Nanobody variants against a cation transport ATPase

The starting design is a nanobody (VHH) modelled against a cation transport ATPase from Alphaproteobacteria, where it lies across a surface of helices, strands and loops. The target sequence may represent a single domain of the protein. All structures and binding outcomes here are computed predictions, not measurements.

Target sequence: MSTTENLWRFARQTRIAHHIPGRVRLKLDGQAEGAAAEVRNFIDAASRAAGIRSINVNPLARSCVVEYDPAQIAPSAWQDIVDGTRSPHAERLLQALAGT

Starting design: QVQLVETGGGLVQPGGSLRLSCTASGFTIDEYFMNWVRQAPGKGLEWLSLIYGVRPVKSYADSVKGRFTISRDNAKNTLYLQMNSLQPDDTAVYFCARLDSSNVFLIFPGLAHWGQGTQVTVSS

Modelled complex:
Amino acid sequence: MSTTENLWRFARQTRIAHHIPGRVRLKLDGQAEGAAAEVRNFIDAASRAAGIRSINVNPLARSCVVEYDPAQIAPSAWQDIVDGTRSPHAERLLQALAGT
Amino acid sequence: QVQLVETGGGLVQPGGSLRLSCTASGFTIDEYFMNWVRQAPGKGLEWLSLIYGVRPVKSYADSVKGRFTISRDNAKNTLYLQMNSLQPDDTAVYFCARLDSSNVFLIFPGLAHWGQGTQVTVSS
């Protein structure tokens, strides 16, 4: 399974709890215990990705905040990836997370 | 053999500072979520902080945010906790612990390797 497909699987297990352009809070669904490898892979990817400025993890709240450059990552891409919509913006975000 | 050894605990007056160290062997510490956890007398475990990855990613519990700073030295394979503005409520045994699970959102079940702990006592 490709790195991009693993990232799609992770993203579909999250929800957007709060979002303004440049800052998004993702909350992990309570049913995501089977996604352990995907959680670490996403944190790794986000911590290195072009256009992502920072990731702040809250283990007790099961959430993270991603600060990003909206000129490089379209704000709509976040909603698209959590919805499973394979828009051009979502694909570009996933490519940035995969390191391409 | 995974081993974690905490040092740096001791007796300190309120308002004081201490720096805890945790030397790891048998693994490379930046490849895992490394954690500080404490247990006050007669109380349960309290997760305090974590550090992970190359940048790194850091997090803190609300109870210590602004007073405690996690850091590490990868060349020495050593984790640190700088503790400032210590109060009597901070009296506890402090542990470093490695998260073996990839799911940081299930923190306590995933802490499989622990040090022996180091006692911190904050008292007049």

Numbering is sequential along each chain and follows no antibody scheme. Target residues are always marked as such, and all others belong to the binder.

F33 in CDR1 and Y52 and R55 in CDR2 face the helix carrying target R40, I43, D44 and S47. Y52 forms a hydrogen bond with target D44, and R55 with the backbone of target S47. V57 rests against target I43 and I55, while S59 hydrogen-bonds to the backbone of target V57. In CDR3, S102 and N103 meet target A36, L106 meets target E33, and F105 sits among target L28, V39, V57, R62 and S63. V104, I107 and the framework residue W47 gather around target P59. Each design is compared with the reference, meaning the best design so far, which is initially the starting design.

As a result of E31D in CDR1, predicted affinity holds about level. E31 has no stable contact with the target, and the shorter aspartate only grazes target R40. Keeping the same charge at the edge of the interface probably changes little, and E31 is retained.

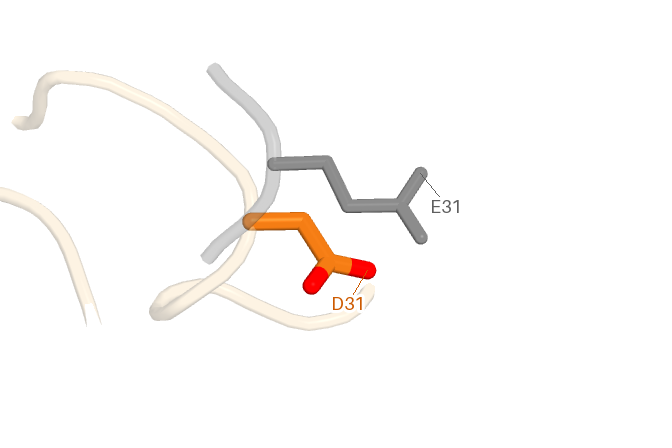
The E31D substitution, with the old side chain in gray and the new one in orange; target residues, blue in close-ups, are too distant to appear here. Here and below, any dashes link polar atoms that lie close in one sampled model; the description keeps to bonds found in a majority of the models.

Judged against the reference, I107L in CDR3 confers improved predicted binding. Both isomers lie against target P59, so the contacts alone do not explain the gain. Leucine branches farther from the backbone and may settle more easily beside the proline ring. This design becomes the reference.

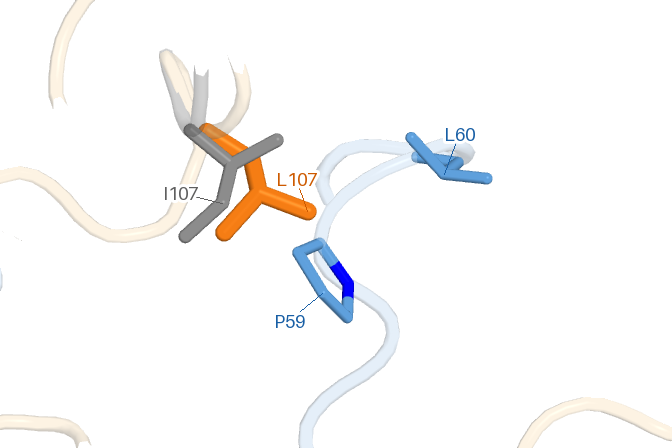
I107L beside target P59 and L60.

Adding L50I in CDR2 is expected to make binding weaker. L50 rests on target P59, whereas isoleucine only brushes target V57 and P59. Moving the branch toward the backbone appears to loosen a useful nonpolar contact, and L50 stays.

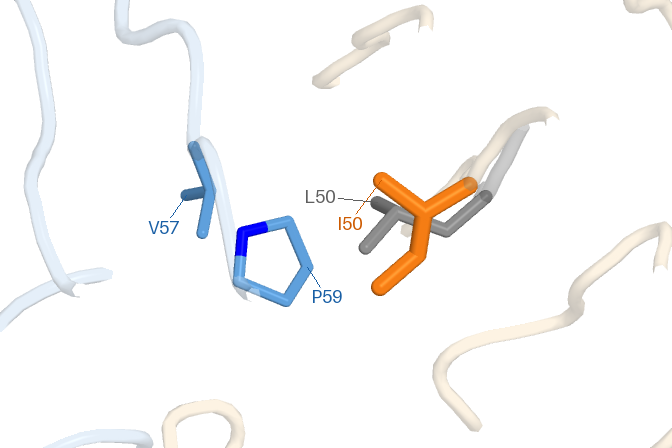
L50I with target V57 and P59.

Modelled binding after S59E in CDR2 deteriorates sharply. Serine hydrogen-bonds to the backbone of target V57, but with glutamate the binder cannot be placed reliably. A small hydroxyl suits a close approach to a strand, where a longer, charged side chain plausibly does not fit. The reference is unchanged.

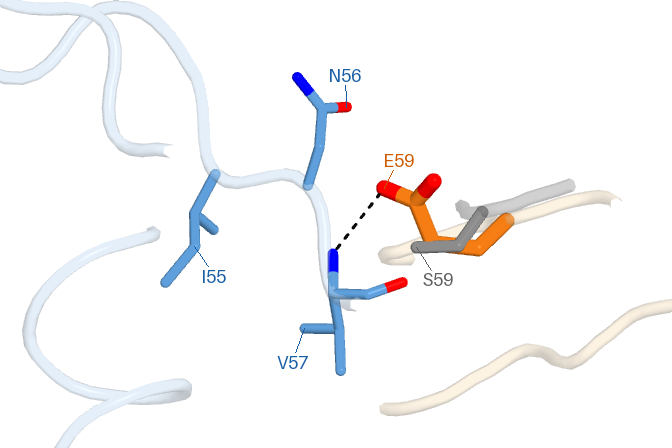
S59E alongside target I55, N56 and V57.

Applied to this binder, S102G in CDR3 is predicted to be beneficial. Serine lies against target A36 and R40, while glycine makes only glancing contact with target A36, V39 and R40. F105 also loses a contact with target P59. Added contact therefore does not account for the gain, though glycine may relieve crowding against the helix or allow a more favorable loop conformation. S102G joins I107L in the reference.

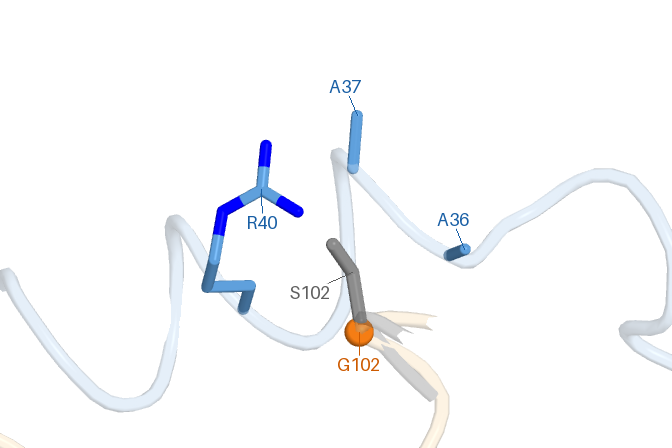
S102G near target A36, A37 and R40.

With L107N, predicted affinity decreases greatly. Asparagine exchanges the leucine contact with target P59 for a hydrogen bond to target R62, and the binder shifts. F33, W47 and L50 gain contacts with target R40, L60 and V57, respectively. However, Y52 leaves target I43, N103 leaves target A36, and R55 loses its hydrogen bond to the backbone of target S47. The new polar interaction may favor a poorer overall arrangement. The substitution is not kept.

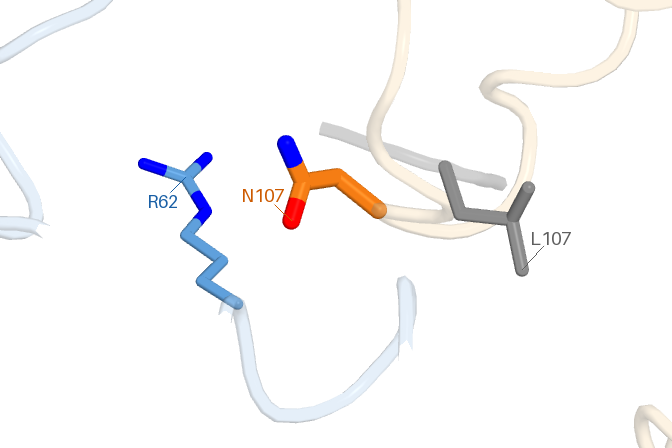
L107N with target R62, the previous binder superimposed on the new pose.

Relative to the reference, F105Y in CDR3 confers much diminished binding in the model. Tyrosine keeps the contacts with target L28, V39, V57, R62 and S63, adds target P59, and hydrogen-bonds to the backbone of target S63. The hydrogen bond from the F105 backbone to target R62 disappears. That loss, or the cost of burying a hydroxyl among largely nonpolar groups, may outweigh the additions. F105 is retained.

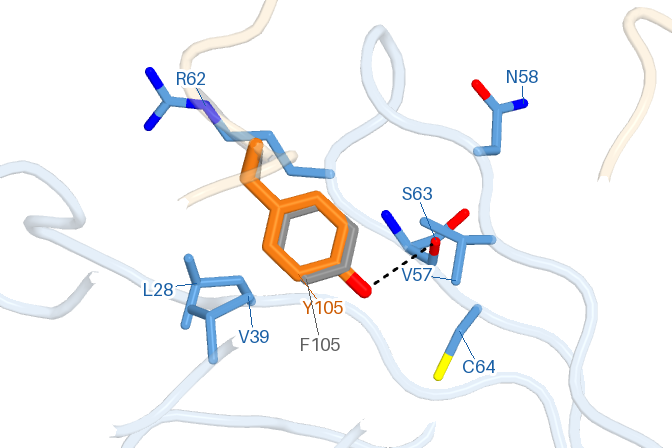
F105Y among target L28, V39, V57, R62 and S63.

Introducing V57N in CDR2 is expected to make binding far weaker. Valine sits against target I55, whereas asparagine only skims target S47 and I55. A polar amide is a poor partner for isoleucine, so lost hydrophobic packing is a likely cause. The reference keeps V57.

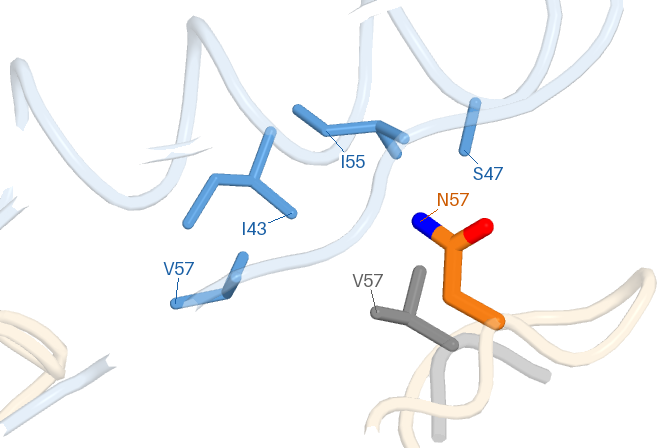
V57N with target I43, S47, I55 and V57.

After the paired substitutions F33M and V104I, computed binding deteriorates markedly. In the reference, F33 contacts target I43, and V104 contacts target V57 and P59. The variant yields no dependable pose. Both replacements remain hydrophobic, which suggests that shape matters, but the loss cannot be assigned to either alone. Neither is carried forward.

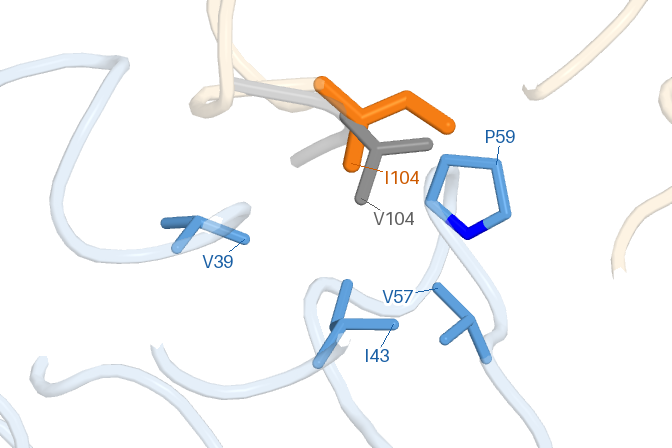
V104I with target V39, I43, V57 and P59.

N103D in CDR3 is predicted to be detrimental to binding. Both side chains touch target A36, but only asparagine hydrogen-bonds to the backbone of target A32. An amide can donate a hydrogen bond to a backbone carbonyl and a carboxylate cannot, which probably explains the difference. N103 stays.

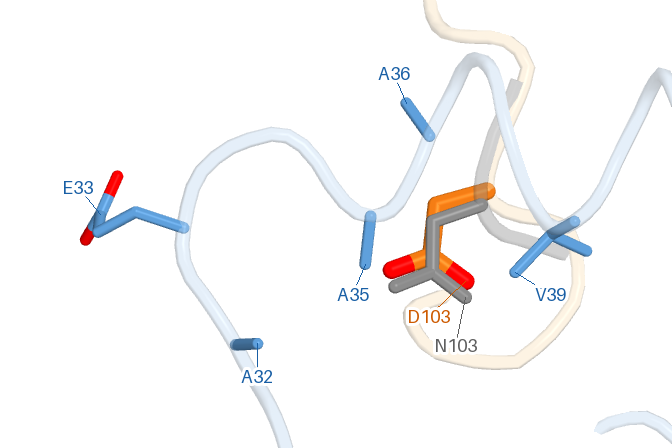
N103D near target A32, E33, A35, A36 and V39.

As a result of V57I and P109G together, predicted affinity decreases. I57 keeps the contact with target I55 and reaches target S47, while position 109 has no persistent contact in either form. Elsewhere, W47, N103 and F105 gain contacts with target L60, V39 and P59, respectively, but Y52 parts from target R40 and F108 from target L60. Extra bulk at 57 or a more flexible CDR3 could be responsible, and this design does not separate them. Both are dropped.

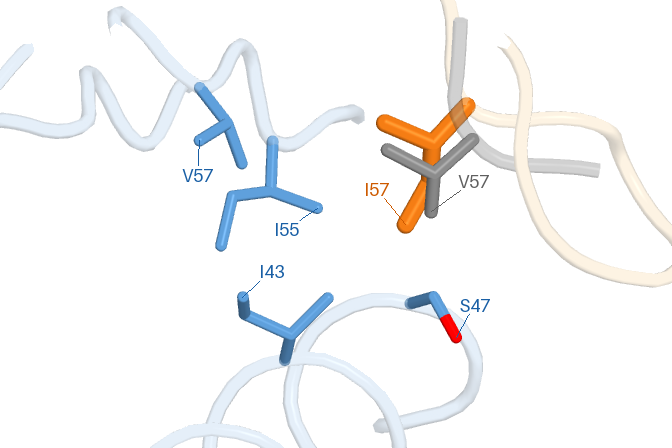
V57I with target I43, S47, I55 and V57.

Judged against the reference, the combination of Y52G and L107G confers improved predicted binding. Y52 lies against target R40, I43 and D44 and hydrogen-bonds to the last, whereas G52 has no lasting contact. G107 only grazes target P59 and L60, and V104 loses its contact with target P59. In return, W47 meets target L60, S59 meets target N56, and the backbone of framework residue Y60 hydrogen-bonds to target N56. Removing bulk may let the binder settle against the target strand, although neither substitution can be credited alone. The new reference carries both, along with S102G.

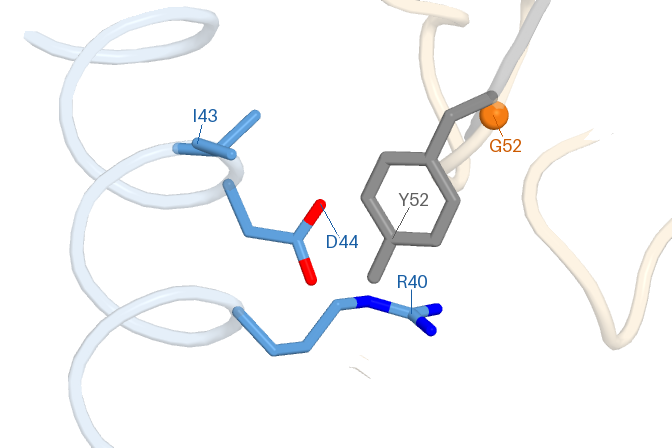
Y52G opposite target R40, I43 and D44.

Adding R55Y in CDR2 is expected to weaken binding. Arginine lies along target S47 and R48. Tyrosine contacts and hydrogen-bonds to target R48 but gives up target S47. The flexible arginine may follow this part of the helix better than a rigid ring does, despite the neighboring positive charge. R55 is retained.

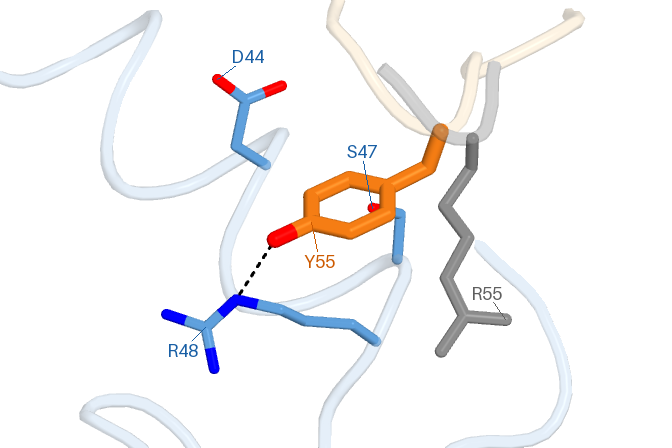
R55Y with target D44, S47 and R48.

Predicted binding after G53E in CDR2 deteriorates severely. Glycine lightly touches target R40 and D44, and the glutamate variant has no trustworthy placement. Crowding, repulsion from target D44 or strain in the loop could each contribute, but there are no contacts to decide among them. G53 stays.

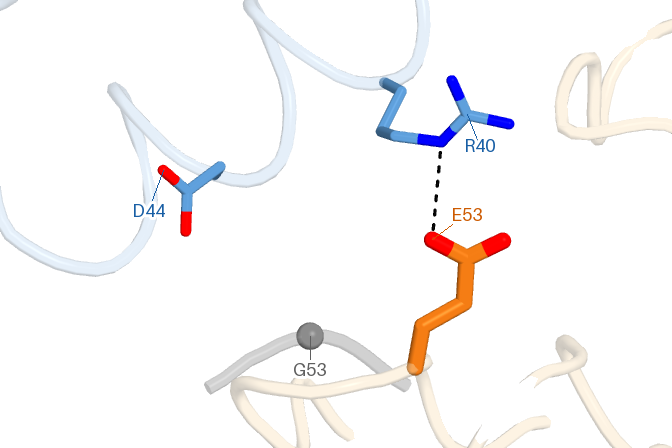
G53E near target R40 and D44.

Applied to the reference, G102W is predicted to be strongly detrimental. Where glycine skims the helix, tryptophan presses against target A36, V39, I43, V57 and P59, and its backbone hydrogen-bonds to target R62. The binder moves, gaining hydrogen bonds from the E31 backbone to target R40 and from S59 to target N56, plus a contact between V54 and target D44. It loses the contacts of V57 with target I55 and N103 with target A36, as well as the Y60 backbone bond to target N56. The large ring seems to displace the binder, consistent with the earlier preference for glycine over serine. G102 is kept.

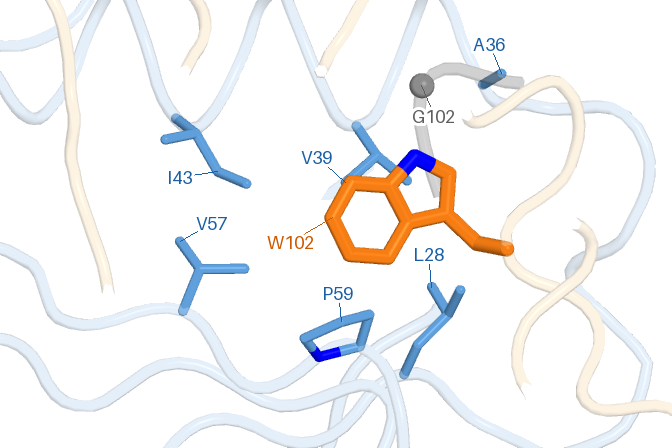
G102W among target L28, A36, V39, I43, V57 and P59, the previous binder superimposed on the new pose.

With F105L, computed affinity falls steeply. In the reference, the ring nestles among target F10, L28, V39, V57, R62 and S63, whereas leucine leaves the pose uncertain. Taken with F105Y, this suggests a pocket that favors a flat aromatic ring without a polar group. F105 remains.

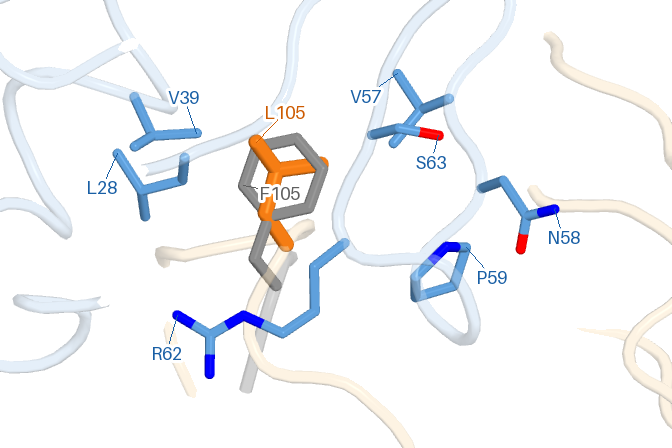
F105L with target L28, V39, V57, P59, R62 and S63.

Compared with the reference, S59V with F108I confers greatly diminished predicted binding. S59 contacts target N56 and V57 and hydrogen-bonds to the latter's backbone, while F108 rests on target L60. No reliable arrangement emerges for the variant. Valine lacks the serine hydroxyl, as glutamate does, but removal of the F108 ring may also contribute. Neither substitution is adopted.

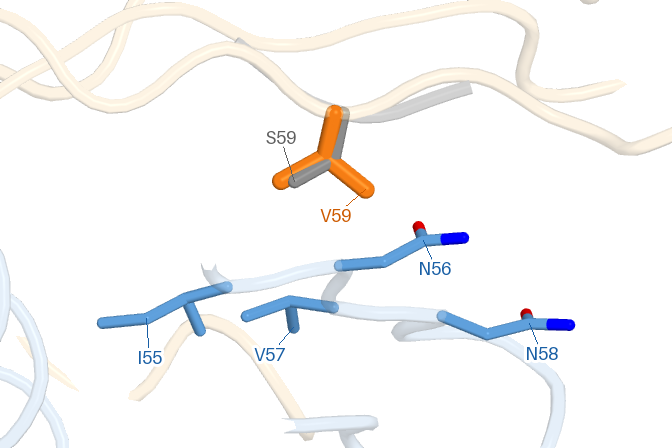
S59V alongside target I55, N56, V57 and N58.

The best design overall differs from the start by Y52G, S102G and I107G, the last by way of leucine. Its predicted binding is far better than that of the starting design, and its interface is modelled with moderate confidence.

Final design: QVQLVETGGGLVQPGGSLRLSCTASGFTIDEYFMNWVRQAPGKGLEWLSLIGGVRPVKSYADSVKGRFTISRDNAKNTLYLQMNSLQPDDTAVYFCARLDSGNVFLGFPGLAHWGQGTQVTVSS

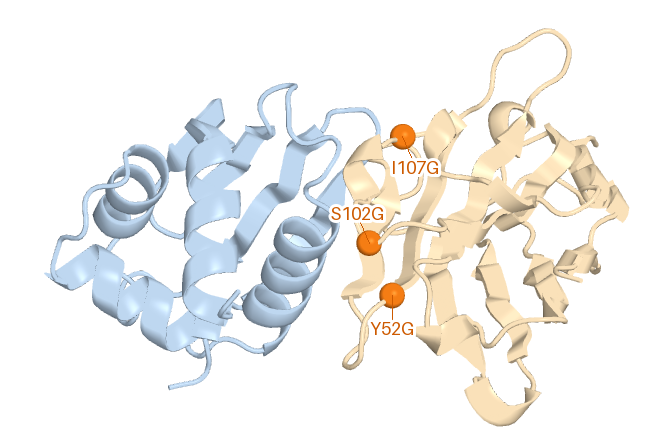
The final complex, with the target in pale blue, the binder in pale orange and the positions that differ from the start as orange spheres.

The predictions favor a binder that covers this target's nonpolar surface and hydrogen-bonds to the backbone around it. Phenylalanine at 105 suits the pocket lined by target F10, L28, V39 and V57. Leucine at 50 suits target P59, and valine at 57 suits target I43 and I55. F33, W47, V104 and F108 extend the hydrophobic contact, although none is tested alone. Serine at 59 and asparagine at 103 supply compact hydrogen-bonding groups for the backbone of target V57 and A32, respectively, and arginine is preferred to tyrosine at 55.

The predictions also favor little bulk beside these contacts, with glycine at 53 and 102 and, as a pair, at 52 and 107. They argue against acidic side chains at 53, 59 and 103, asparagine at 57 or 107, a large ring at 102, and even conservative changes such as isoleucine at 50 or tyrosine and leucine at 105. On this target, an added hydrogen bond or a broader contact does not by itself improve predicted binding, and preserving the fit of the existing contacts appears to matter more.